# Shaping an antibody against the ribonuclease P protein

The binder covers a patch of the ribonuclease P protein component from Porphyromonas macacae where a helix lies beside several strands. The helix offers an aromatic ring and polar backbone groups, the strands add mostly nonpolar side chains, and a lysine-rich loop borders the site.

Target sequence: MEPDKSPNTLTKAERLYLRDEIKDLFSNGKSFITYPLRVVYLLSDTPLQGVRCRIMVAVPKKRFKRAVKRNRIKRLIRESYRKNKHSWIAYLENNNKFAKVAFTMVGENLPDYKTIENAIKKTLYKIETQTLE

Starting antibody Fv: VH: QVQLLESGGGLVQPGGSLRLSCAASGFDFDLTNMSWVRQAPGKGLEWVSGIIGGFGYTYYADSVKGRFTISRDNSKNTLYLQMNSLRAEDTAVYYCARTIPGEIRLGAFDYWGQGTLVTVSS VL: QSVLTQPPSASGTPGQRVTISCSGSSSNIGRNHVSWYQQLPGTAPKLLIYKNNERPSGVPDRFSGSKSGTSASLAISGLQSEDEADYYCSAWDRSTSEAVFGGGTKLTVL

This is the structural model for those sequences.
Amino acid sequence: MEPDKSPNTLTKAERLYLRDEIKDLFSNGKSFITYPLRVVYLLSDTPLQGVRCRIMVAVPKKRFKRAVKRNRIKRLIRESYRKNKHSWIAYLENNNKFAKVAFTMVGENLPDYKTIENAIKKTLYKIETQTLE
Amino acid sequence: QVQLLESGGGLVQPGGSLRLSCAASGFDFDLTNMSWVRQAPGKGLEWVSGIIGGFGYTYYADSVKGRFTISRDNSKNTLYLQMNSLRAEDTAVYYCARTIPGEIRLGAFDYWGQGTLVTVSS
Amino acid sequence: QSVLTQPPSASGTPGQRVTISCSGSSSNIGRNHVSWYQQLPGTAPKLLIYKNNERPSGVPDRFSGSKSGTSASLAISGLQSEDEADYYCSAWDRSTSEAVFGGGTKLTVL
């Protein structure tokens, strides 16, 4: 079965789940907040197989007790990244860098897509500008 | 008000096992980095293990790797330390500590429990 | 031995300024935030400084922290008798993936 090759597809290879990669991210990464998201990221020269960036997403149980709401928020974050990743991937390619990024929902209220999308766009912009100095 | 209440300490023989608990309240437990820190009698502080909020990834000091397991139950707001193959050098007061919100590393412990004593003795 | 090096003791008279040093490496203090703790006898440690030089709420401004290269310093100005305690520095070590502490400094107020 051939995968969909559209530029807005988020593949399994773009998801961060490997133990050593997660250990590296939280041991060596940097963080900031683009409300309602907390971001932990690591830029490195260490290649990721077949991709430039892997992401992971967490939504806390305490503020969003129902799994349906948590899964909806996770989908909003992943969908927004998927639709807005093109220039970010080009940045990584142009700088010969690889990235791992973790998004955590720290907002108290159920967000809409536009709120998440603005946070994702601001996140990617902040990572790019912090490394260009 | 943030509270951390440790329990489960006691006297155990070398090679034995013990499970520590830390009941937490007053903060977003599932988002918060948590650690166990110990202090042997008359000695300094030693970090033992920690767990990352949200994602639940765990880290261990080399001295306890393979013997201790940190875990948590977010539905009960409780942190655990399962200690196996205990040695005399594991004798210490064990503290439950939280990382101040905003820090991503394990460290910067702004709240500590009162500690629970573990004595490993034949 | 402790990964971070502190003097085992320090002393001062009331009203004076005392500094406590903490020496580490590029894998810990050089690349990560330093925190400082006060431990009074028979009690759990209390956070004095995090992020190298920030004070949590309730810590007086006569406690200050700084970091340069792979070394950190805690300064206590206007020394008071209640400052007599053990003091610990701490940082994350990226090479071992552990939080590490200094050996502690016993501060005596003369």

Binder residues carry H: for the heavy chain or L: for the light chain, and target residues have no prefix. Numbering runs sequentially along each chain, without an antibody scheme. All structures and binding effects here are predicted by computation, and none is measured. Each variant is made from the current lead, initially the starting design, and compared with it.

## CDR-H3 at the end of the helix

Variant 1 combines H:I104->V and H:R105->Q. The isoleucine rests against G29, K30, S31 and V40, while the arginine hydrogen-bonds to the backbone of F26, S27 and G29. Predicted affinity is essentially unchanged. Valine still touches K30 and S31, and glutamine bonds to the S27 and G29 backbone, which may be enough to stand in for the larger residues. Neither substitution is kept.

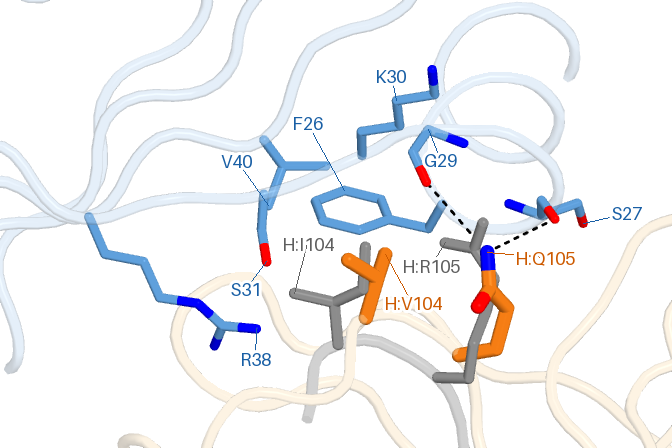
H:I104->V and H:R105->Q near F26, S27, G29 and S31, with old side chains gray, new ones orange and target residues blue. The close-ups each come from a single predicted structure, whose polar contacts are dashed; some don't hold up in repeat predictions, and the text doesn't count them.

Variant 2 makes H:I104->V alone, trimming the side chain that meets G29, K30, S31 and V40. The modelled interaction stays about as strong, so the starting design remains the current lead. Valine contacts S31 and V40, suggesting that isoleucine's extra carbon adds little here.

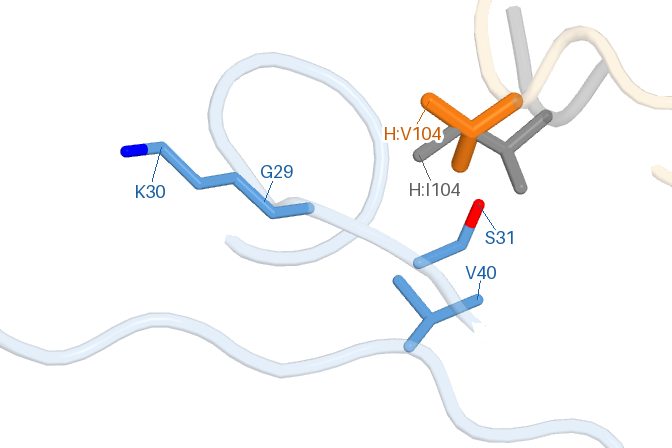
H:I104->V beside G29, K30, S31 and V40.

## Heavy-chain loops across the strands and helix

Variant 3 pairs H:L31->W in CDR-H1 with H:Y57->V in CDR-H2. The leucine touches P60; the tyrosine lies against R19, I22 and K23 and bonds to the R19 backbone. The pair is predicted to improve binding and becomes the current lead. Tryptophan spans P60 and T104, valine meets I22, K23 and F26, and framework residue H:K65 no longer sits near the like-charged K23. Better nonpolar packing and less repulsion could both contribute, but neither substitution can be credited alone.

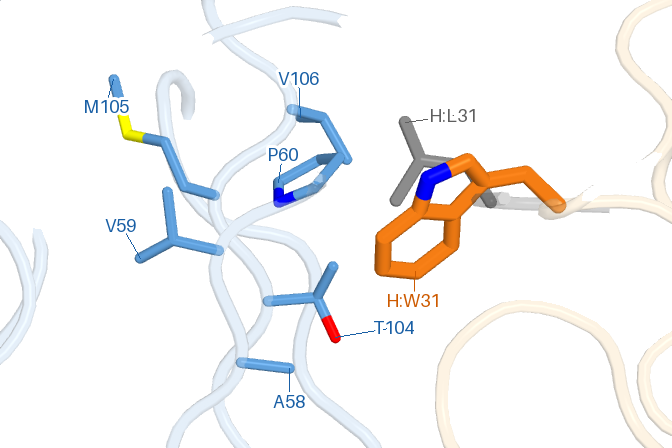
H:L31->W near A58, P60 and T104.

Variant 4 introduces H:T58->P and H:R105->Q. The CDR-H2 threonine only grazes K23, whereas the arginine bonds to the backbone of F26, S27 and G29. Predicted affinity decreases. Proline remains at the margin of K23, and glutamine retains only the S27 bond. The missing bonds may be responsible, or proline may strain its loop.

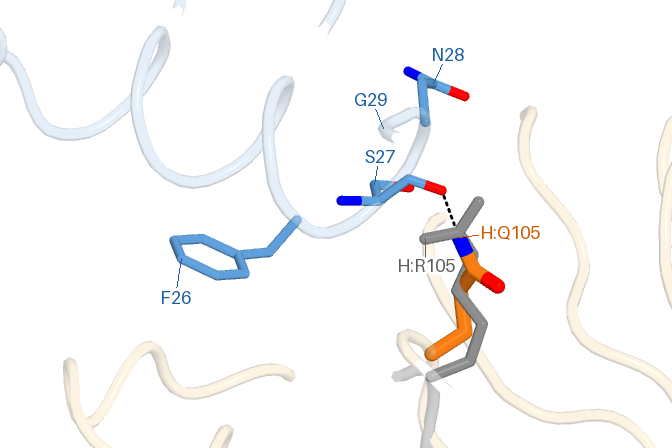
H:R105->Q beside F26, S27, N28 and G29.

In variant 5, H:N33->D alters a CDR-H1 residue with no consistent target contact, and H:I104->V shortens one touching K30, S31 and V40. The result is a large predicted loss. Aspartate brushes R38, valine keeps only S31, and H:R105 loses its bond to the F26 backbone. Since valine alone is tolerated in the starting design, suspicion falls on the new charge, though this pairing cannot establish that.

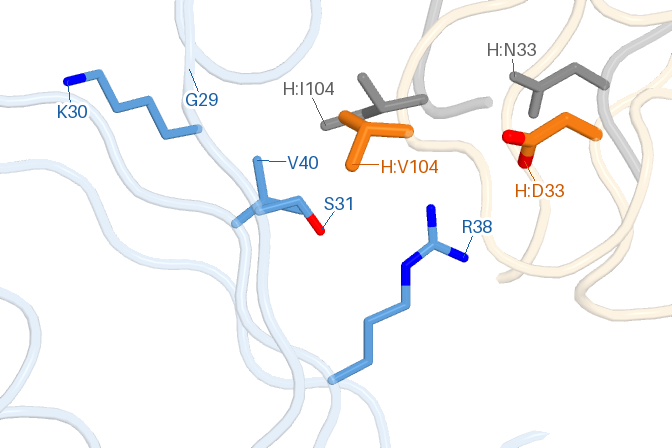
H:N33->D and H:I104->V with K30, S31, R38 and V40.

Variant 6 joins H:N33->D with H:T58->P, replacing an asparagine without a regular target partner and a threonine at the fringe of K23. The modelled interaction gets much weaker. Aspartate finds no lasting contact, and proline only skims R19 and K23. These contacts do not explain the result; disturbed loop shapes are one possibility.

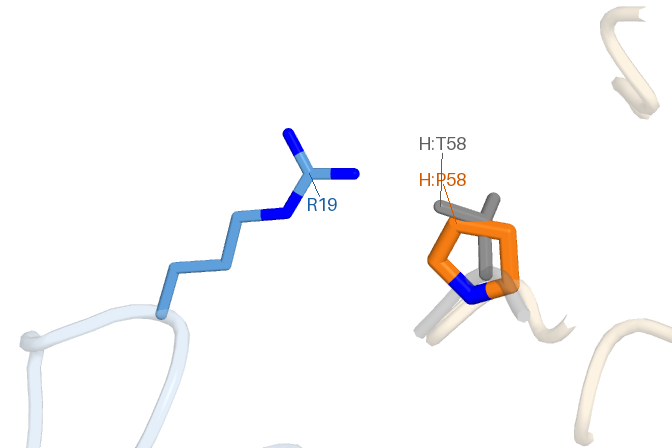
H:T58->P near R19.

## Both chains around S27

Variant 7 carries H:R105->E and, in CDR-L3, L:S97->N. The arginine bonds to the backbone of F26, S27 and G29, and the serine bonds to S27. Predicted affinity decreases sharply. The antibody cannot be placed reliably on the target, so its new contacts are unknown. A charged glutamate side chain cannot donate hydrogen bonds as arginine does, and asparagine might crowd S27.

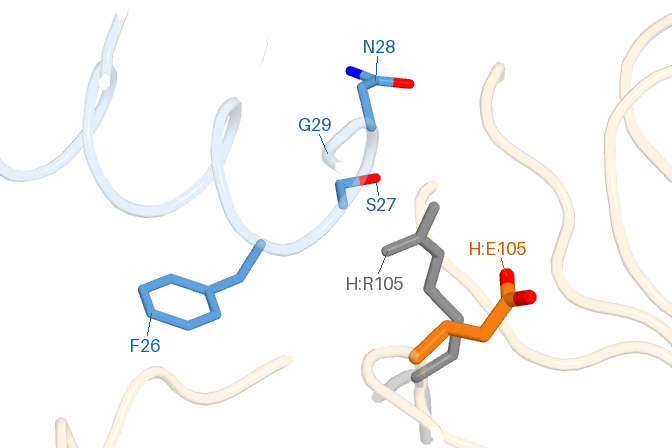
H:R105->E with F26, S27, N28 and G29.

Variant 8 makes H:Y59->L and H:R105->T. The CDR-H2 tyrosine lies along K23, F26 and S27 and bonds to the K23 and S27 backbone, next to the arginine's bonds at the helix end. Together they are predicted to impair binding severely. No dependable arrangement of the complex emerges. Both replacements may be too short to reach the original partners.

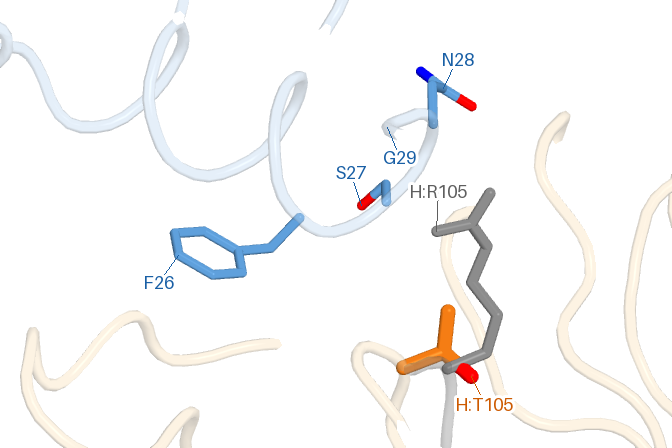
H:R105->T with F26, S27, N28 and G29.

Variant 9 uses H:Y59->A and L:S97->V, at positions that both hydrogen-bond to S27. A large predicted loss follows, and the binding geometry is again uncertain. Neither new side chain can form hydrogen bonds, and alanine also gives up the ring, so the network around S27 plausibly comes apart.

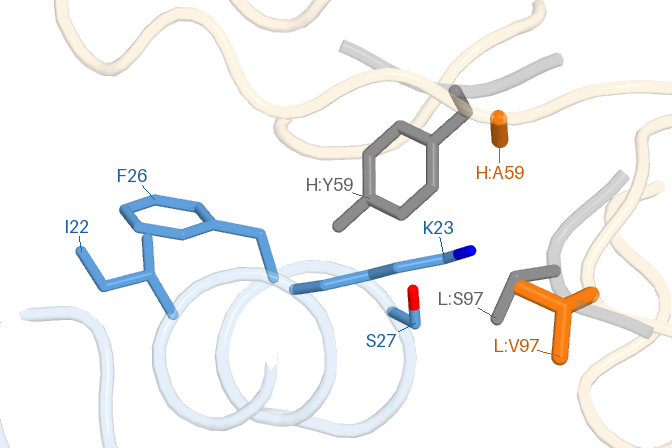
H:Y59->A and L:S97->V with K23, F26 and S27.

Variant 10 changes CDR-L3 through L:W92->S and L:R94->N. The tryptophan presses against S27 and bonds to its side chain and backbone, while the arginine touches N28. The modelled interaction becomes far weaker. Serine makes no persistent contact, although asparagine bonds to the S27 backbone. H:Y59 also loses its S27 backbone bond and H:R105 its F26 backbone bond, suggesting that this light-chain loop helps position its heavy-chain neighbours.

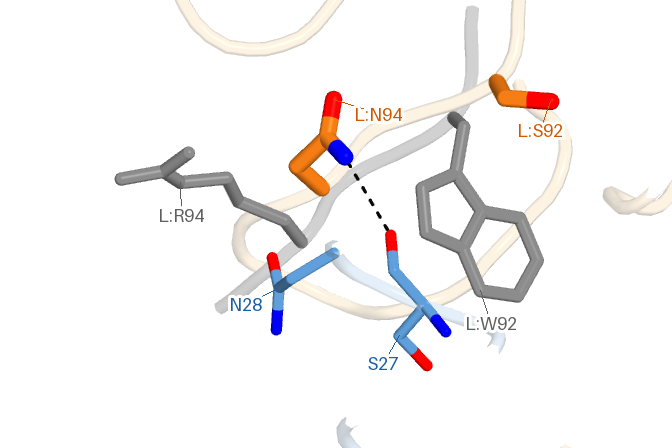
L:W92->S and L:R94->N beside S27 and N28.

## The nonpolar patch and its borders

Variant 11 combines H:F55->L and H:Y59->F. The phenylalanine at H:55 nestles among F26, M56, A58, A102 and T104, and the tyrosine bonds to the K23 and S27 backbone. This pair is predicted to impair binding. Leucine no longer reaches A102 or T104, while H:F59 preserves the ring contacts without the hydrogen bonds. Poorer coverage of the strands, the missing hydroxyl, or both may account for it.

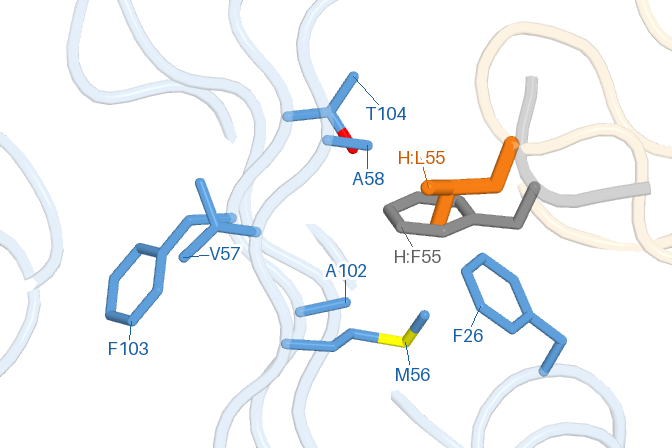
H:F55->L among F26, M56, A58, A102 and T104.

Variant 12 makes H:D30->E, lengthening a CDR-H1 side chain that rests against K62. Predicted affinity increases, and the substitution joins H:W31 and H:V57 in the current lead. Glutamate itself only brushes K61. Elsewhere, H:W31 gains contact with A58 and H:D28 with K62, while the H:D28 salt bridge to R63 and the H:N77 bond to K62 disappear. The loop may settle more favorably, but this mixed exchange offers no clear explanation.

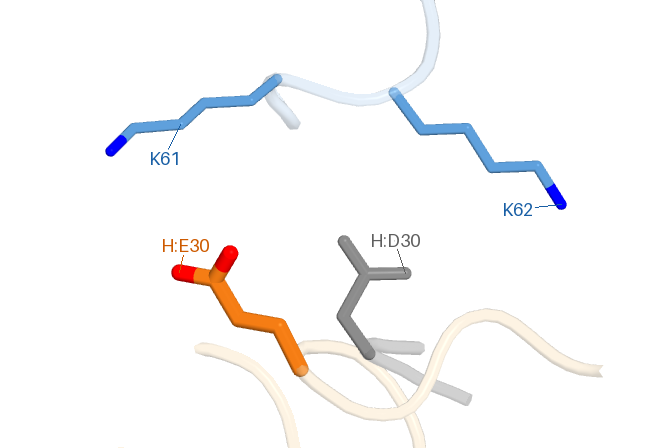
H:D30->E near K61 and K62.

Variant 13 introduces H:W31->K and H:I52->F. The tryptophan covers A58, P60 and T104, and the CDR-H2 isoleucine touches F26. The outcome is a predicted loss. Lysine bonds to the V106 backbone, phenylalanine still meets F26, and H:D28 leaves K62. H:E30 gains contact with P60 and bonds to the K61 and K62 backbone. These polar contacts may not repay the lost tryptophan packing, though the bulkier H:F52 could also contribute.

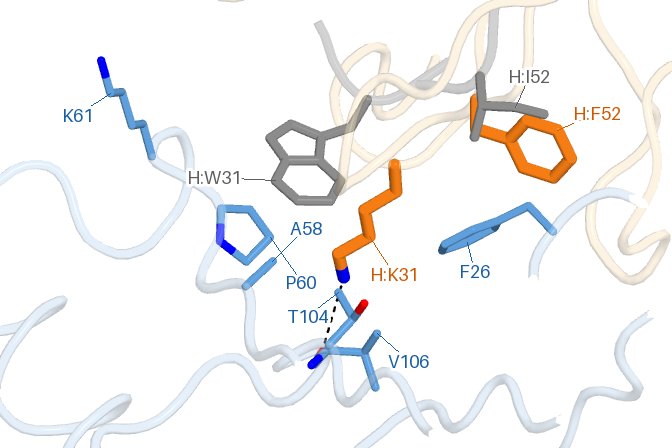
H:W31->K and H:I52->F with F26, A58, P60, T104 and V106.

Variant 14 pairs H:V57->P with H:Y59->L. The valine contacts I22, K23 and F26, and the tyrosine bonds to the K23 and S27 backbone. Predicted affinity decreases greatly. Proline keeps I22 and K23 but misses F26, and leucine scarcely reaches S27. L:W92 and L:S97 also lose bonds to S27, so a disturbance in CDR-H2 appears to spread to the light chain.

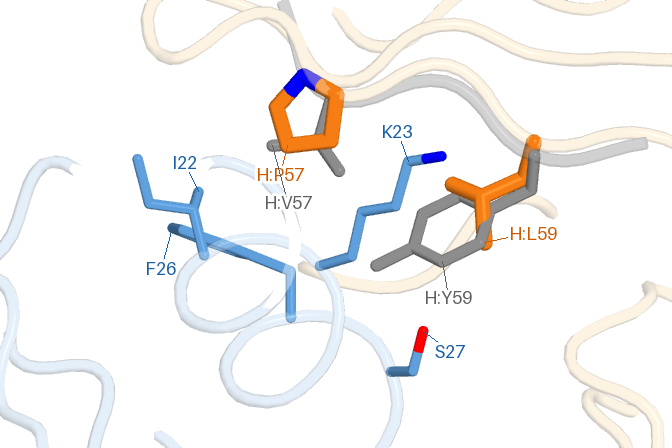
H:V57->P and H:Y59->L along I22, K23, F26 and S27.

Variant 15 carries H:F55->L and L:W92->S. The phenylalanine sits against F26, M56, A58 and A102, while the tryptophan touches and bonds to S27. The modelled interaction gets much weaker, with no trustworthy placement from which to read contacts. Removing aromatic rings from separate parts of the interface probably leaves too little support.

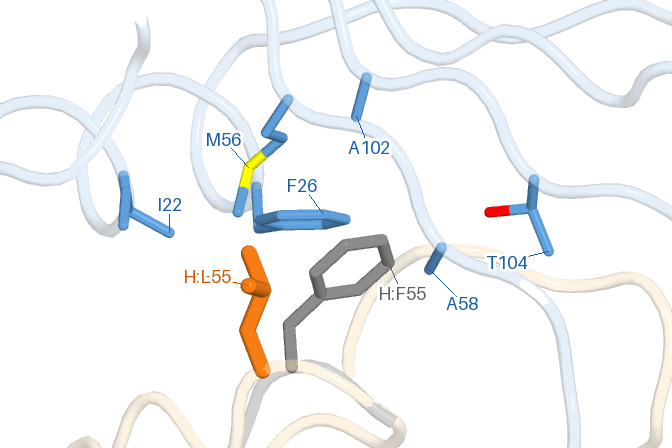
H:F55->L near F26, M56, A58 and A102, with the variant superimposed on the current lead's pose.

Variant 16 applies H:I104->V and H:R105->Q to the current lead. Here the isoleucine touches K30, S31 and V40, and the arginine contacts N28 and bonds to the F26, S27 and G29 backbone. The pair brings a predicted gain and is kept. Valine now meets F26, K30 and S31, while glutamine rests against S27 and bonds to the F26 and G29 backbone. In variant 1 the same pair is neutral and neither residue engages F26, so the intervening substitutions may let this loop seat differently.

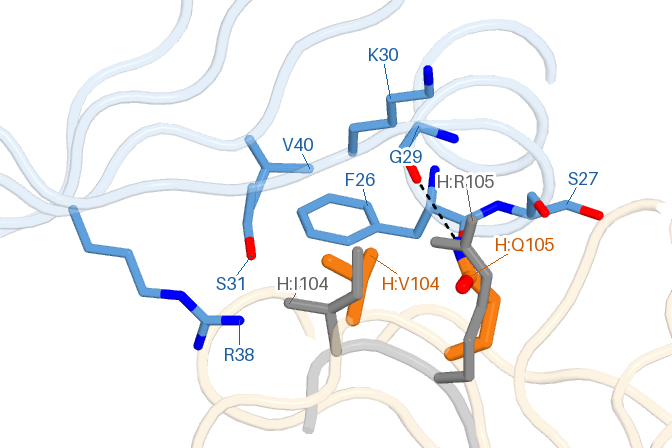
H:I104->V and H:R105->Q near F26, S27, G29, K30 and S31.

## The interface as a whole

The best design is variant 16, carrying H:D30->E, H:L31->W, H:Y57->V, H:I104->V and H:R105->Q. It shows a large predicted gain over the start, and its interface is modelled with confidence.

Final sequence: VH: QVQLLESGGGLVQPGGSLRLSCAASGFDFEWTNMSWVRQAPGKGLEWVSGIIGGFGVTYYADSVKGRFTISRDNSKNTLYLQMNSLRAEDTAVYYCARTIPGEVQLGAFDYWGQGTLVTVSS VL: QSVLTQPPSASGTPGQRVTISCSGSSSNIGRNHVSWYQQLPGTAPKLLIYKNNERPSGVPDRFSGSKSGTSASLAISGLQSEDEADYYCSAWDRSTSEAVFGGGTKLTVL

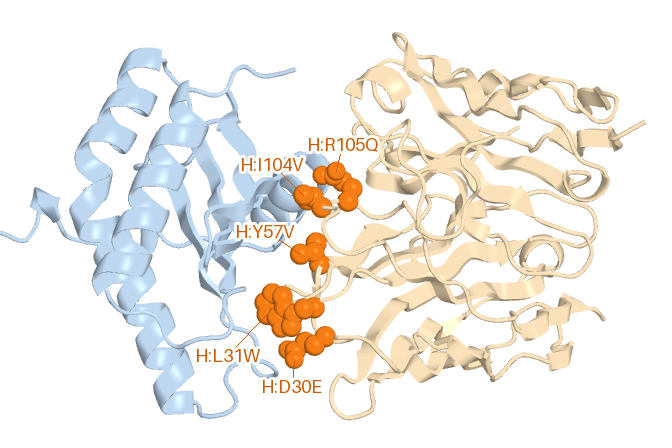
The final complex, with the target pale blue, the binder pale orange and side chains that differ from the start as orange spheres.

The predictions favor nonpolar coverage of F26 and the neighbouring strands. Large aromatics suit H:55, which reaches M56, A58 and A102, and H:31, which covers A58, P60 and T104. Compact branched side chains at H:52, H:57 and H:104 gather around F26. Beside the lysine-rich loop, glutamate is preferred to aspartate at H:30, despite little direct contact.

They also favor hydrogen bonds around S27, supplied by H:Y59, L:W92, L:S97 and a long donor at H:105, with L:R94 alongside at N28. Arginine or glutamine can serve at H:105, depending on the surrounding substitutions.

The predictions argue against shrinking the interface aromatics, removing the hydroxyls near S27, placing proline at H:57 or H:58, or putting an acid at H:33 or H:105, even against so basic a target. These cautions all come from paired substitutions, so each residue's share remains uncertain.